Client: My target is Mediator complex subunit 10 from Eurotiales: MASQGNADRLQQLDQKMTDLIDAFESLPQVQPPNPHPTAFFLLDFIRNSHKMLKNVDAEQYASGDSAAHETVKEVIGRNQFANLLLNDSSGKLSLMTGGDPSNPIDFGPDIKAKARSLTE

The starting nanobody is: QVQLQESGGGLVQPGGSLRLSCAASGFTILPYAMSWVRQAPGEGREWVSGIDAFGSNTDYADSVKGRFTIARDNVKNTLYLLMDSLKSDDTAVYYCAKAFFFDIHGDLSDFNSWGQGTQVTVSS

Structure prediction before any mutation:
């Protein structure tokens, strides 16, 4: 039961992160020559989180290995942080990432929904 | 390698002040809540204070509330604890701890990286 649920969870998280990255890479705000610094930071941050997930041995995770589970727990935490940044209406988080707090990016409902699904 | 290095401990008299620092290397502290945890001689580890990823929220154990101030500098990749009005009961090794998450959690199981600690001794 736990082994099957863990394998399903890992596969679902990987697919959700892939889908978000693909959608994010299509945004004009991350395209050269002038990517928006907050958008670029978030894409890079999510890519690095996905790389962490890709390094998790699926068999070890399914079997309950503590290091594999700690890595997935950290990936989930990083995804929660990214979701916070995507929903920042105050501009404070844009300033911290090198963006313009008076002109925050609207990532749109599709990107935001995909990001929320990573935290569930 | 993920590393946390505390400094700034020492011997002080009651009522004195100290400023602890925790330098992080091998990772950025930005997305993580950070905490200070202390261990008095012969006792278990006690959560002292936490700060969320952005520094927007802070929290303190009742025993230190009003006397200690936690702060972070995400650019310098450093966590701080300003300790005022020190008492003998504050004598402990103070550890810097990195959480899995951006939110403050006071449960020690939510920390996945720890420093070596810095000794604070409050003695008359």
């Amino acid at each position: 039961m736990a082994s099957q649920g863990n394998a399903d969870r890992l596969q679902q998280l990987d697919q959700k992160m892939t889908d978000l990255i693909d959608a994010f890479e299509s945004l004009p705000q991350v395209q050269p020559p002038n990517p928006h610094p907050t958008a670029f930071f978030l894409l890079d941050f999510i890519r690095n989180s996905h790389k962490m997930l890709k390094n998790v041995d699926a068999e070890q995770y399914a079997s309950g290995d503590s290091a594999a589970h700690e890595t997935v727990k950290e990936v989930i935490g990083r995804n929660q942080f990214a979701n916070l940044l995507l929903n920042d209406s105050s501009g404070k988080l844009s300033l911290m990432t090198g963006g313009d707090p008076s002109n925050p990016i609207d990532f749109g409902p599709d990107i935001k929904a995909k990001a929320r699904s990573l935290t569930e | 390698q993920v590393q946390l290095q505390e400094s700034g401990g020492g011997l002080v008299q009651p009522g004195g002040s100290l400023r602890l620092s925790c330098a992080a290397s091998g990772f950025t502290i930005l997305p993580y809540a950070m905490s200070w945890v202390r261990q008095a001689p012969g006792e278990g580890r006690e959560w002292v204070s936490g700060i969320d990823a952005f520094g927007s929220n802070t929290d303190y154990a009742d025993s230190v509330k009003g006397r200690f101030t936690i702060a972070r500098d995400n650019v310098k990749n450093t966590l701080y604890l300003l300790m005022d009005s020190l008492k003998s009961d504050d004598t402990a090794v103070y550890y810097c701890a990195k959480a899995f998450f951006f939110d403050i959690h006071g449960d020690l199981s939510d920390f996945n990286s720890w420093g070596q600690g810095t000794q604070v001794t409050v003695s008359s």

Where do they meet?

Consultant: On target helices, where a hydrophobic patch including Phe41, Phe45, Phe81, Leu84, Leu85 and Met96 adjoins the charged Glu70, Lys73, Glu74 and Arg78. Numbering is sequential along each chain, without an antibody scheme. None of these binders has been made or assayed; structures and binding effects alike are predictions. Each mutant builds on the best design so far, the template.

Client: In the binder's CDR3, Asn112 hydrogen-bonds to target Glu74. What does Asn112 to Asp do?

Consultant: Predicted affinity falls sharply, and no reliable pose emerges. Aspartate probably replaces a hydrogen bond with repulsion between two acids.

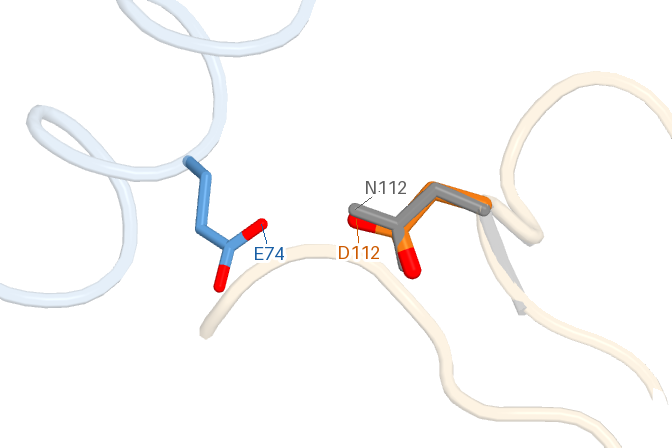
Asn112 to Asp overlaid on the earlier pose beside target Glu74, with the old side chain gray, the new orange and the target blue. Dashes in these pictures mark polar contacts in a single prediction; the text follows the consensus of the predictions, so the two can differ.

Client: And Phe101 to Pro? That CDR3 ring rests against target Lys73 and Gly77.

Consultant: The mutant ranks lower, and its placement is uncertain. Proline may bend the loop unfavorably.

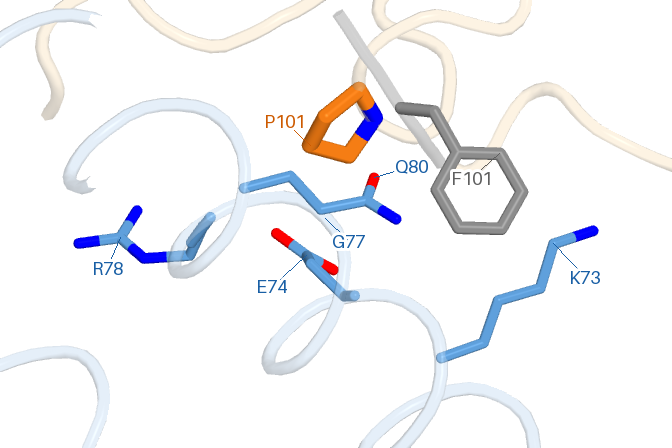
Phe101 to Pro, with target Lys73 and Gly77.

Client: What about Pro31 to Trp in CDR1, where proline touches target Phe45 and Phe81?

Consultant: A large predicted loss, with no dependable pose. Tryptophan may be too bulky for the space proline fills.

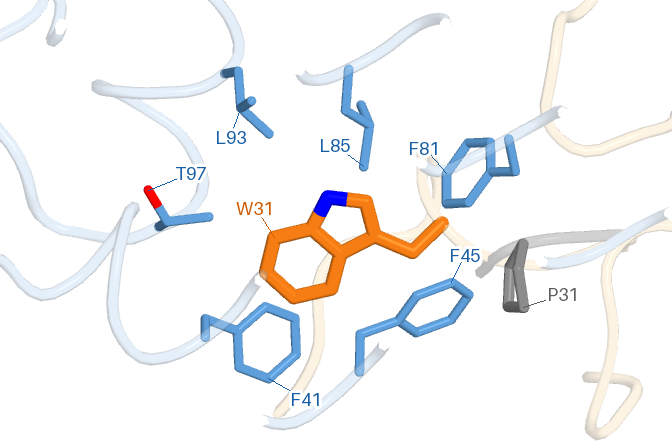
Pro31 to Trp, with target Phe41, Phe45 and Phe81.

Client: Neighboring Tyr32 hydrogen-bonds to target Glu74 and Arg78. How does Tyr32 to Trp fare?

Consultant: It comes out far behind in the prediction. The binding geometry is unresolved, but losing the hydroxyl plausibly breaks those bonds.

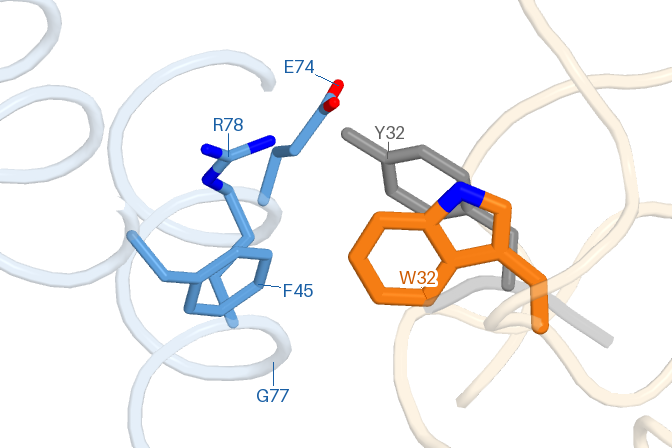
Tyr32 to Trp, with target Glu74 and Arg78.

Client: Suppose Phe100 to Glu comes with Asp110 to Trp. In CDR3, Phe100 lies against target Glu70, Lys73 and Glu74, while Asp110 forms a salt bridge with Lys73.

Consultant: The pair ranks much lower and cannot be placed reliably. An acid among glutamates and a lost salt bridge could both contribute.

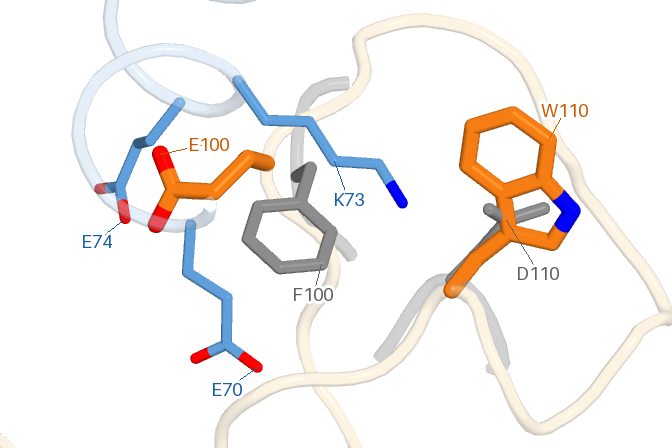
Phe100 to Glu and Asp110 to Trp overlaid on the earlier pose, with target Glu70, Lys73 and Glu74.

Client: CDR3's Phe102 contacts target Gln80, Phe81 and Leu84. What happens with Phe102 to Tyr?

Consultant: Predicted affinity rises, and this becomes the template. Tyrosine touches the same residues, so the contacts don't explain the gain; its hydroxyl may suit the patch's polar edge.

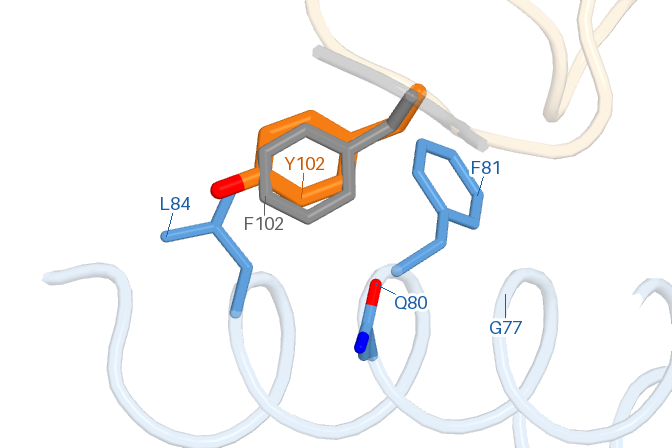
Phe102 to Tyr, with target Gln80, Phe81 and Leu84.

Client: How about Phe54 to Arg with Ser109 to Asp? Phe54 in CDR2 meets target Phe81, Leu84, Leu85, Lys92 and Met96; Ser109 in CDR3 just grazes Lys73.

Consultant: That mutant is predicted to bind more weakly. Arg54 retains only the Leu84 contact, and Asp109 still only brushes Lys73. Lost hydrophobic packing seems the likelier cause, though neither swap is isolated.

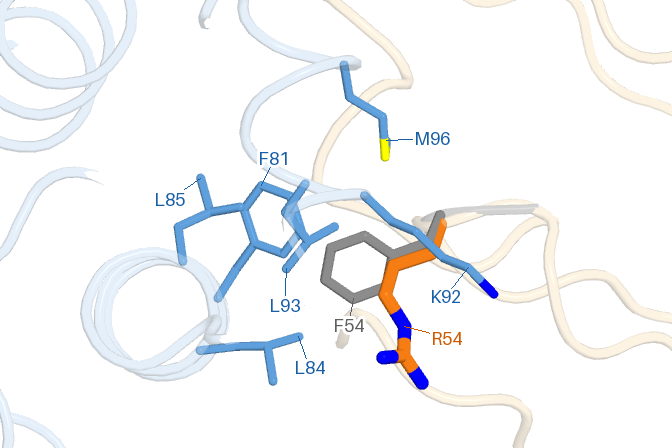
Phe54 to Arg, with target Phe81, Leu84, Leu85 and Met96.

Client: Take Phe100 to Asp plus Tyr102 to Trp. The first ring sits on target Glu70, Lys73 and Glu74, the second on Gln80, Phe81 and Leu84.

Consultant: Together they bring a large predicted loss and no trustworthy pose. Charge repulsion at 100, crowding at 102 or both may be responsible.

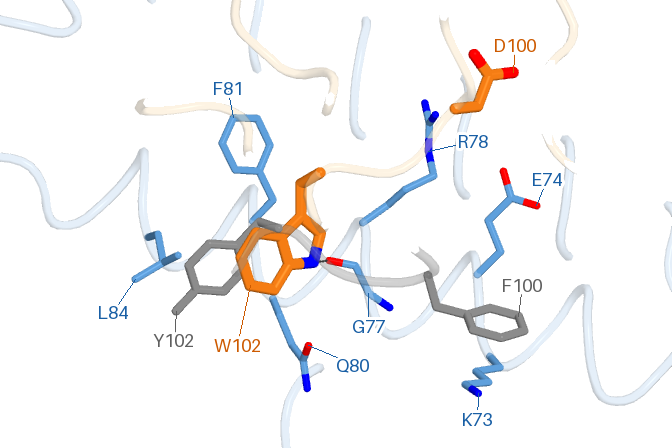
Phe100 to Asp and Tyr102 to Trp, with target Lys73, Glu74, Gln80 and Phe81.

Client: What of Phe54 to Leu, replacing the ring against target Phe81, Leu84, Leu85, Lys92 and Met96?

Consultant: It comes out ahead in the prediction and joins Tyr102 in the template. Leucine nestles against Phe81 and Leu85. Although it touches less, its smaller, branched shape may fit the patch more comfortably.

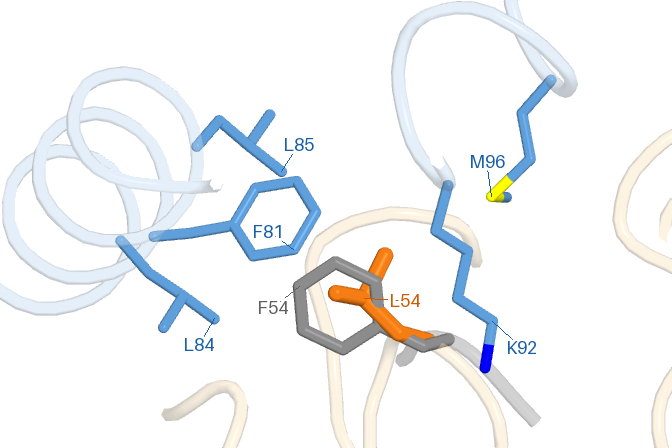
Phe54 to Leu, with target Phe81, Leu85 and Met96.

Client: And Tyr32 to Phe? The tyrosine both touches and hydrogen-bonds to target Glu74 and Arg78.

Consultant: Predicted affinity falls steeply. The ring still touches both, but the hydrogen bonds vanish, which points to the hydroxyl as the important feature.

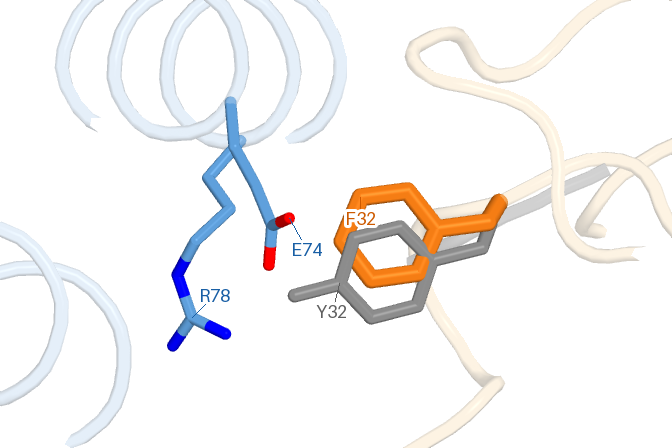
Tyr32 to Phe, with target Glu74 and Arg78.

Client: What does Phe100 to Arg do, given that ring's contacts with target Glu70, Lys73 and Glu74?

Consultant: It ranks far lower. Arginine forms a salt bridge with Glu70 but gives up the packing. The carbon stems of those charged residues apparently make a good seat for a ring.

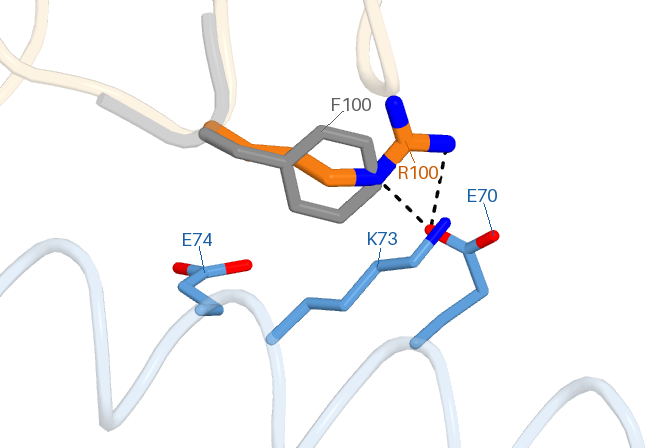
Phe100 to Arg, with target Glu70, Lys73 and Glu74.

Client: And a neutral swap against those same residues, Phe100 to Gln?

Consultant: It is predicted to bind much more weakly. Glutamine hydrogen-bonds to the side chain and backbone of target Glu70 and touches Lys73, which seemingly cannot replace the ring's broad contact.

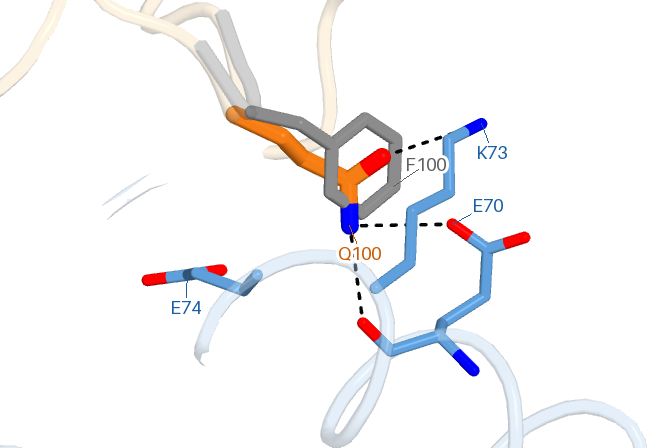
Phe100 to Gln, with target Glu70, Lys73 and Glu74.

Client: The template's Leu54 leans on target Phe81 and Leu85. How does Leu54 to Asp compare?

Consultant: It comes out far behind in the prediction. Aspartate instead contacts target Lys92 and forms a salt bridge, while binder Ser56 loses its hydrogen bond to that lysine. The charge pair probably cannot repay the lost hydrophobic contact.

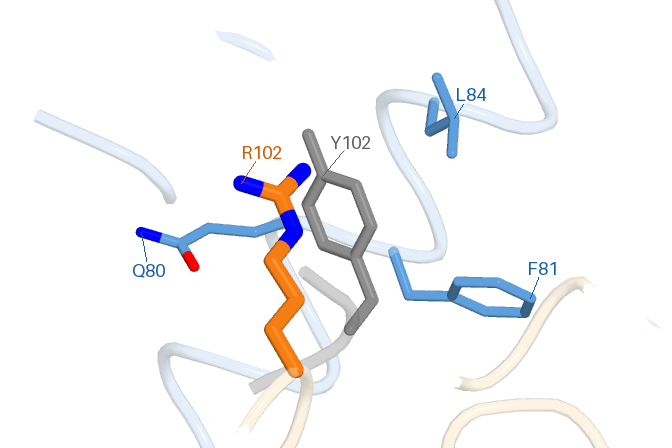
Tyr102 to Arg, with target Gln80, Phe81 and Leu84.

Client: Then there is Tyr102 to Arg, made on the same template just before Leu54 to Asp. That tyrosine covers target Gln80, Phe81 and Leu84.

Consultant: A large predicted loss, without a settled pose. A flexible, charged side chain probably suits Phe81 and Leu84 poorly.

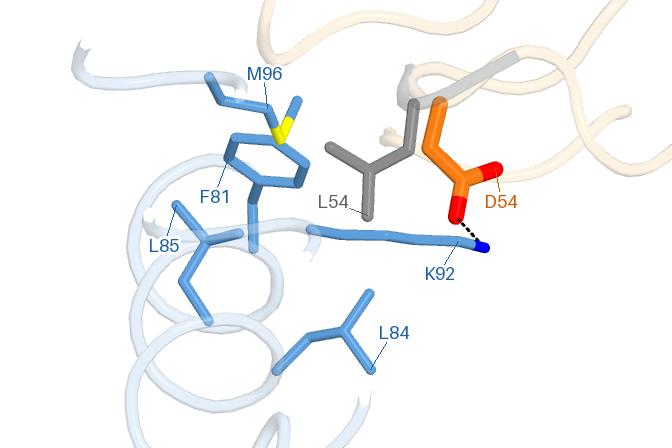
Leu54 to Asp, with target Phe81, Leu85 and Lys92.

Client: What about Pro31 to Gln with Phe100 to Tyr? The proline meets target Phe45 and Phe81; the ring meets Glu70, Lys73 and Glu74.

Consultant: This mutant ranks much lower, and its position on the target is unclear. Glutamine may loosen CDR1, or the added hydroxyl may fit badly; the effects cannot be separated.

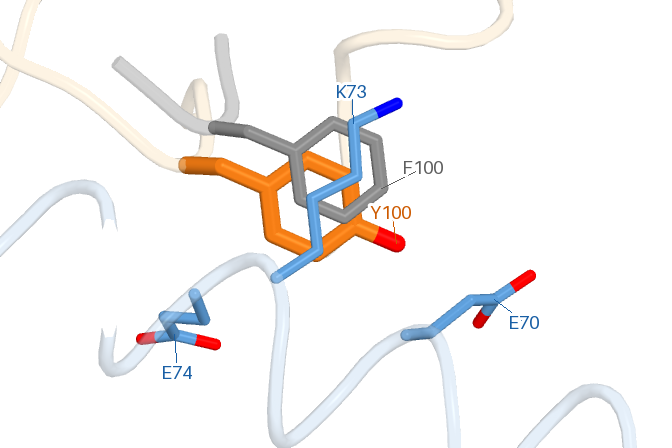
Phe100 to Tyr, with target Glu70, Lys73 and Glu74.

Client: And Ala33 to Gly in CDR1 with His105 to Ser in CDR3? Neither old residue consistently touches the target.

Consultant: The pair is predicted to bind more tightly, and both swaps enter the template. Neither new residue makes steady contact, and binder Phe101 stops touching target Lys73 and Gly77. The contacts don't explain the gain, though altered loop shape might.

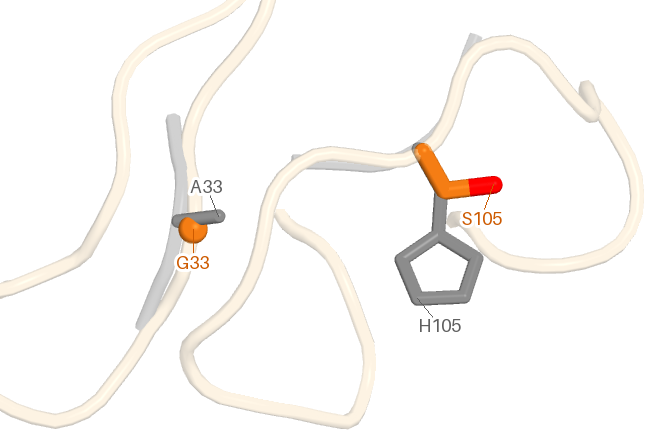
Ala33 to Gly and His105 to Ser, with no target residue near enough to draw.

Client: How does Ser56 to Asp with Asp110 to Tyr fare? Ser56 in CDR2 hydrogen-bonds to target Lys92, and Asp110 pairs with target Lys73.

Consultant: Predicted affinity falls, so the template stays. Asp56 forms a salt bridge with Lys92, but Tyr110 finds no lasting contact, and binder Phe100 loses touch with target Glu70. Those losses may outweigh the new bridge.

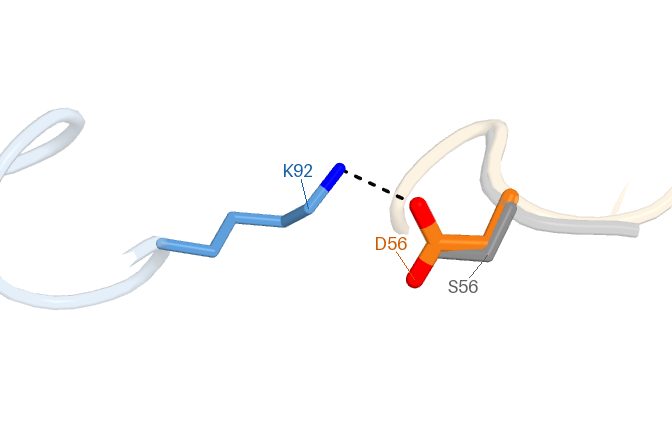
Ser56 to Asp, with target Lys92.

Client: Which design is best overall?

Consultant: The one combining Phe102 to Tyr, Phe54 to Leu, Ala33 to Gly and His105 to Ser. It ranks far higher than the start, with a confidently predicted interface: QVQLQESGGGLVQPGGSLRLSCAASGFTILPYGMSWVRQAPGEGREWVSGIDALGSNTDYADSVKGRFTIARDNVKNTLYLLMDSLKSDDTAVYYCAKAFFYDISGDLSDFNSWGQGTQVTVSS

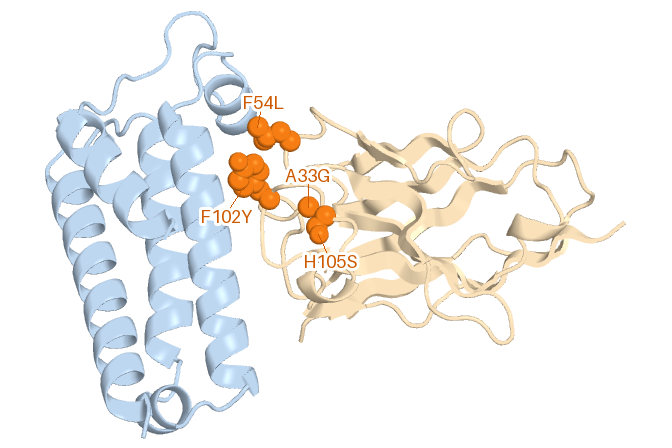
The final complex, target pale blue and binder pale orange, with side chains that differ from the start as orange spheres.

Client: So what does this target want from a binder?

Consultant: The predictions favor hydrophobic cover around target Phe81, supplied by binder Leu30, Pro31, Ala53, Leu54 and Tyr102, with leucine preferred to phenylalanine at 54 and tyrosine at 102. On the charged stretch, they favor the binder's Phe100 ring for packing and its Tyr32 hydroxyl for bonding to target Glu74 and Arg78. Binder Lys98 and Asn112 also engage Glu74, while Asp110 and Ser56 hold target Lys73 and Lys92. Binder Gly33 and Ser105 are favored as a pair, without steady contact.

They disfavor charge at binder positions 54 and 102, tryptophan at 31 or 32, proline at 101, an acid at 112, and trading the ring at 100 for a polar side chain, even one that adds a salt bridge or hydrogen bonds.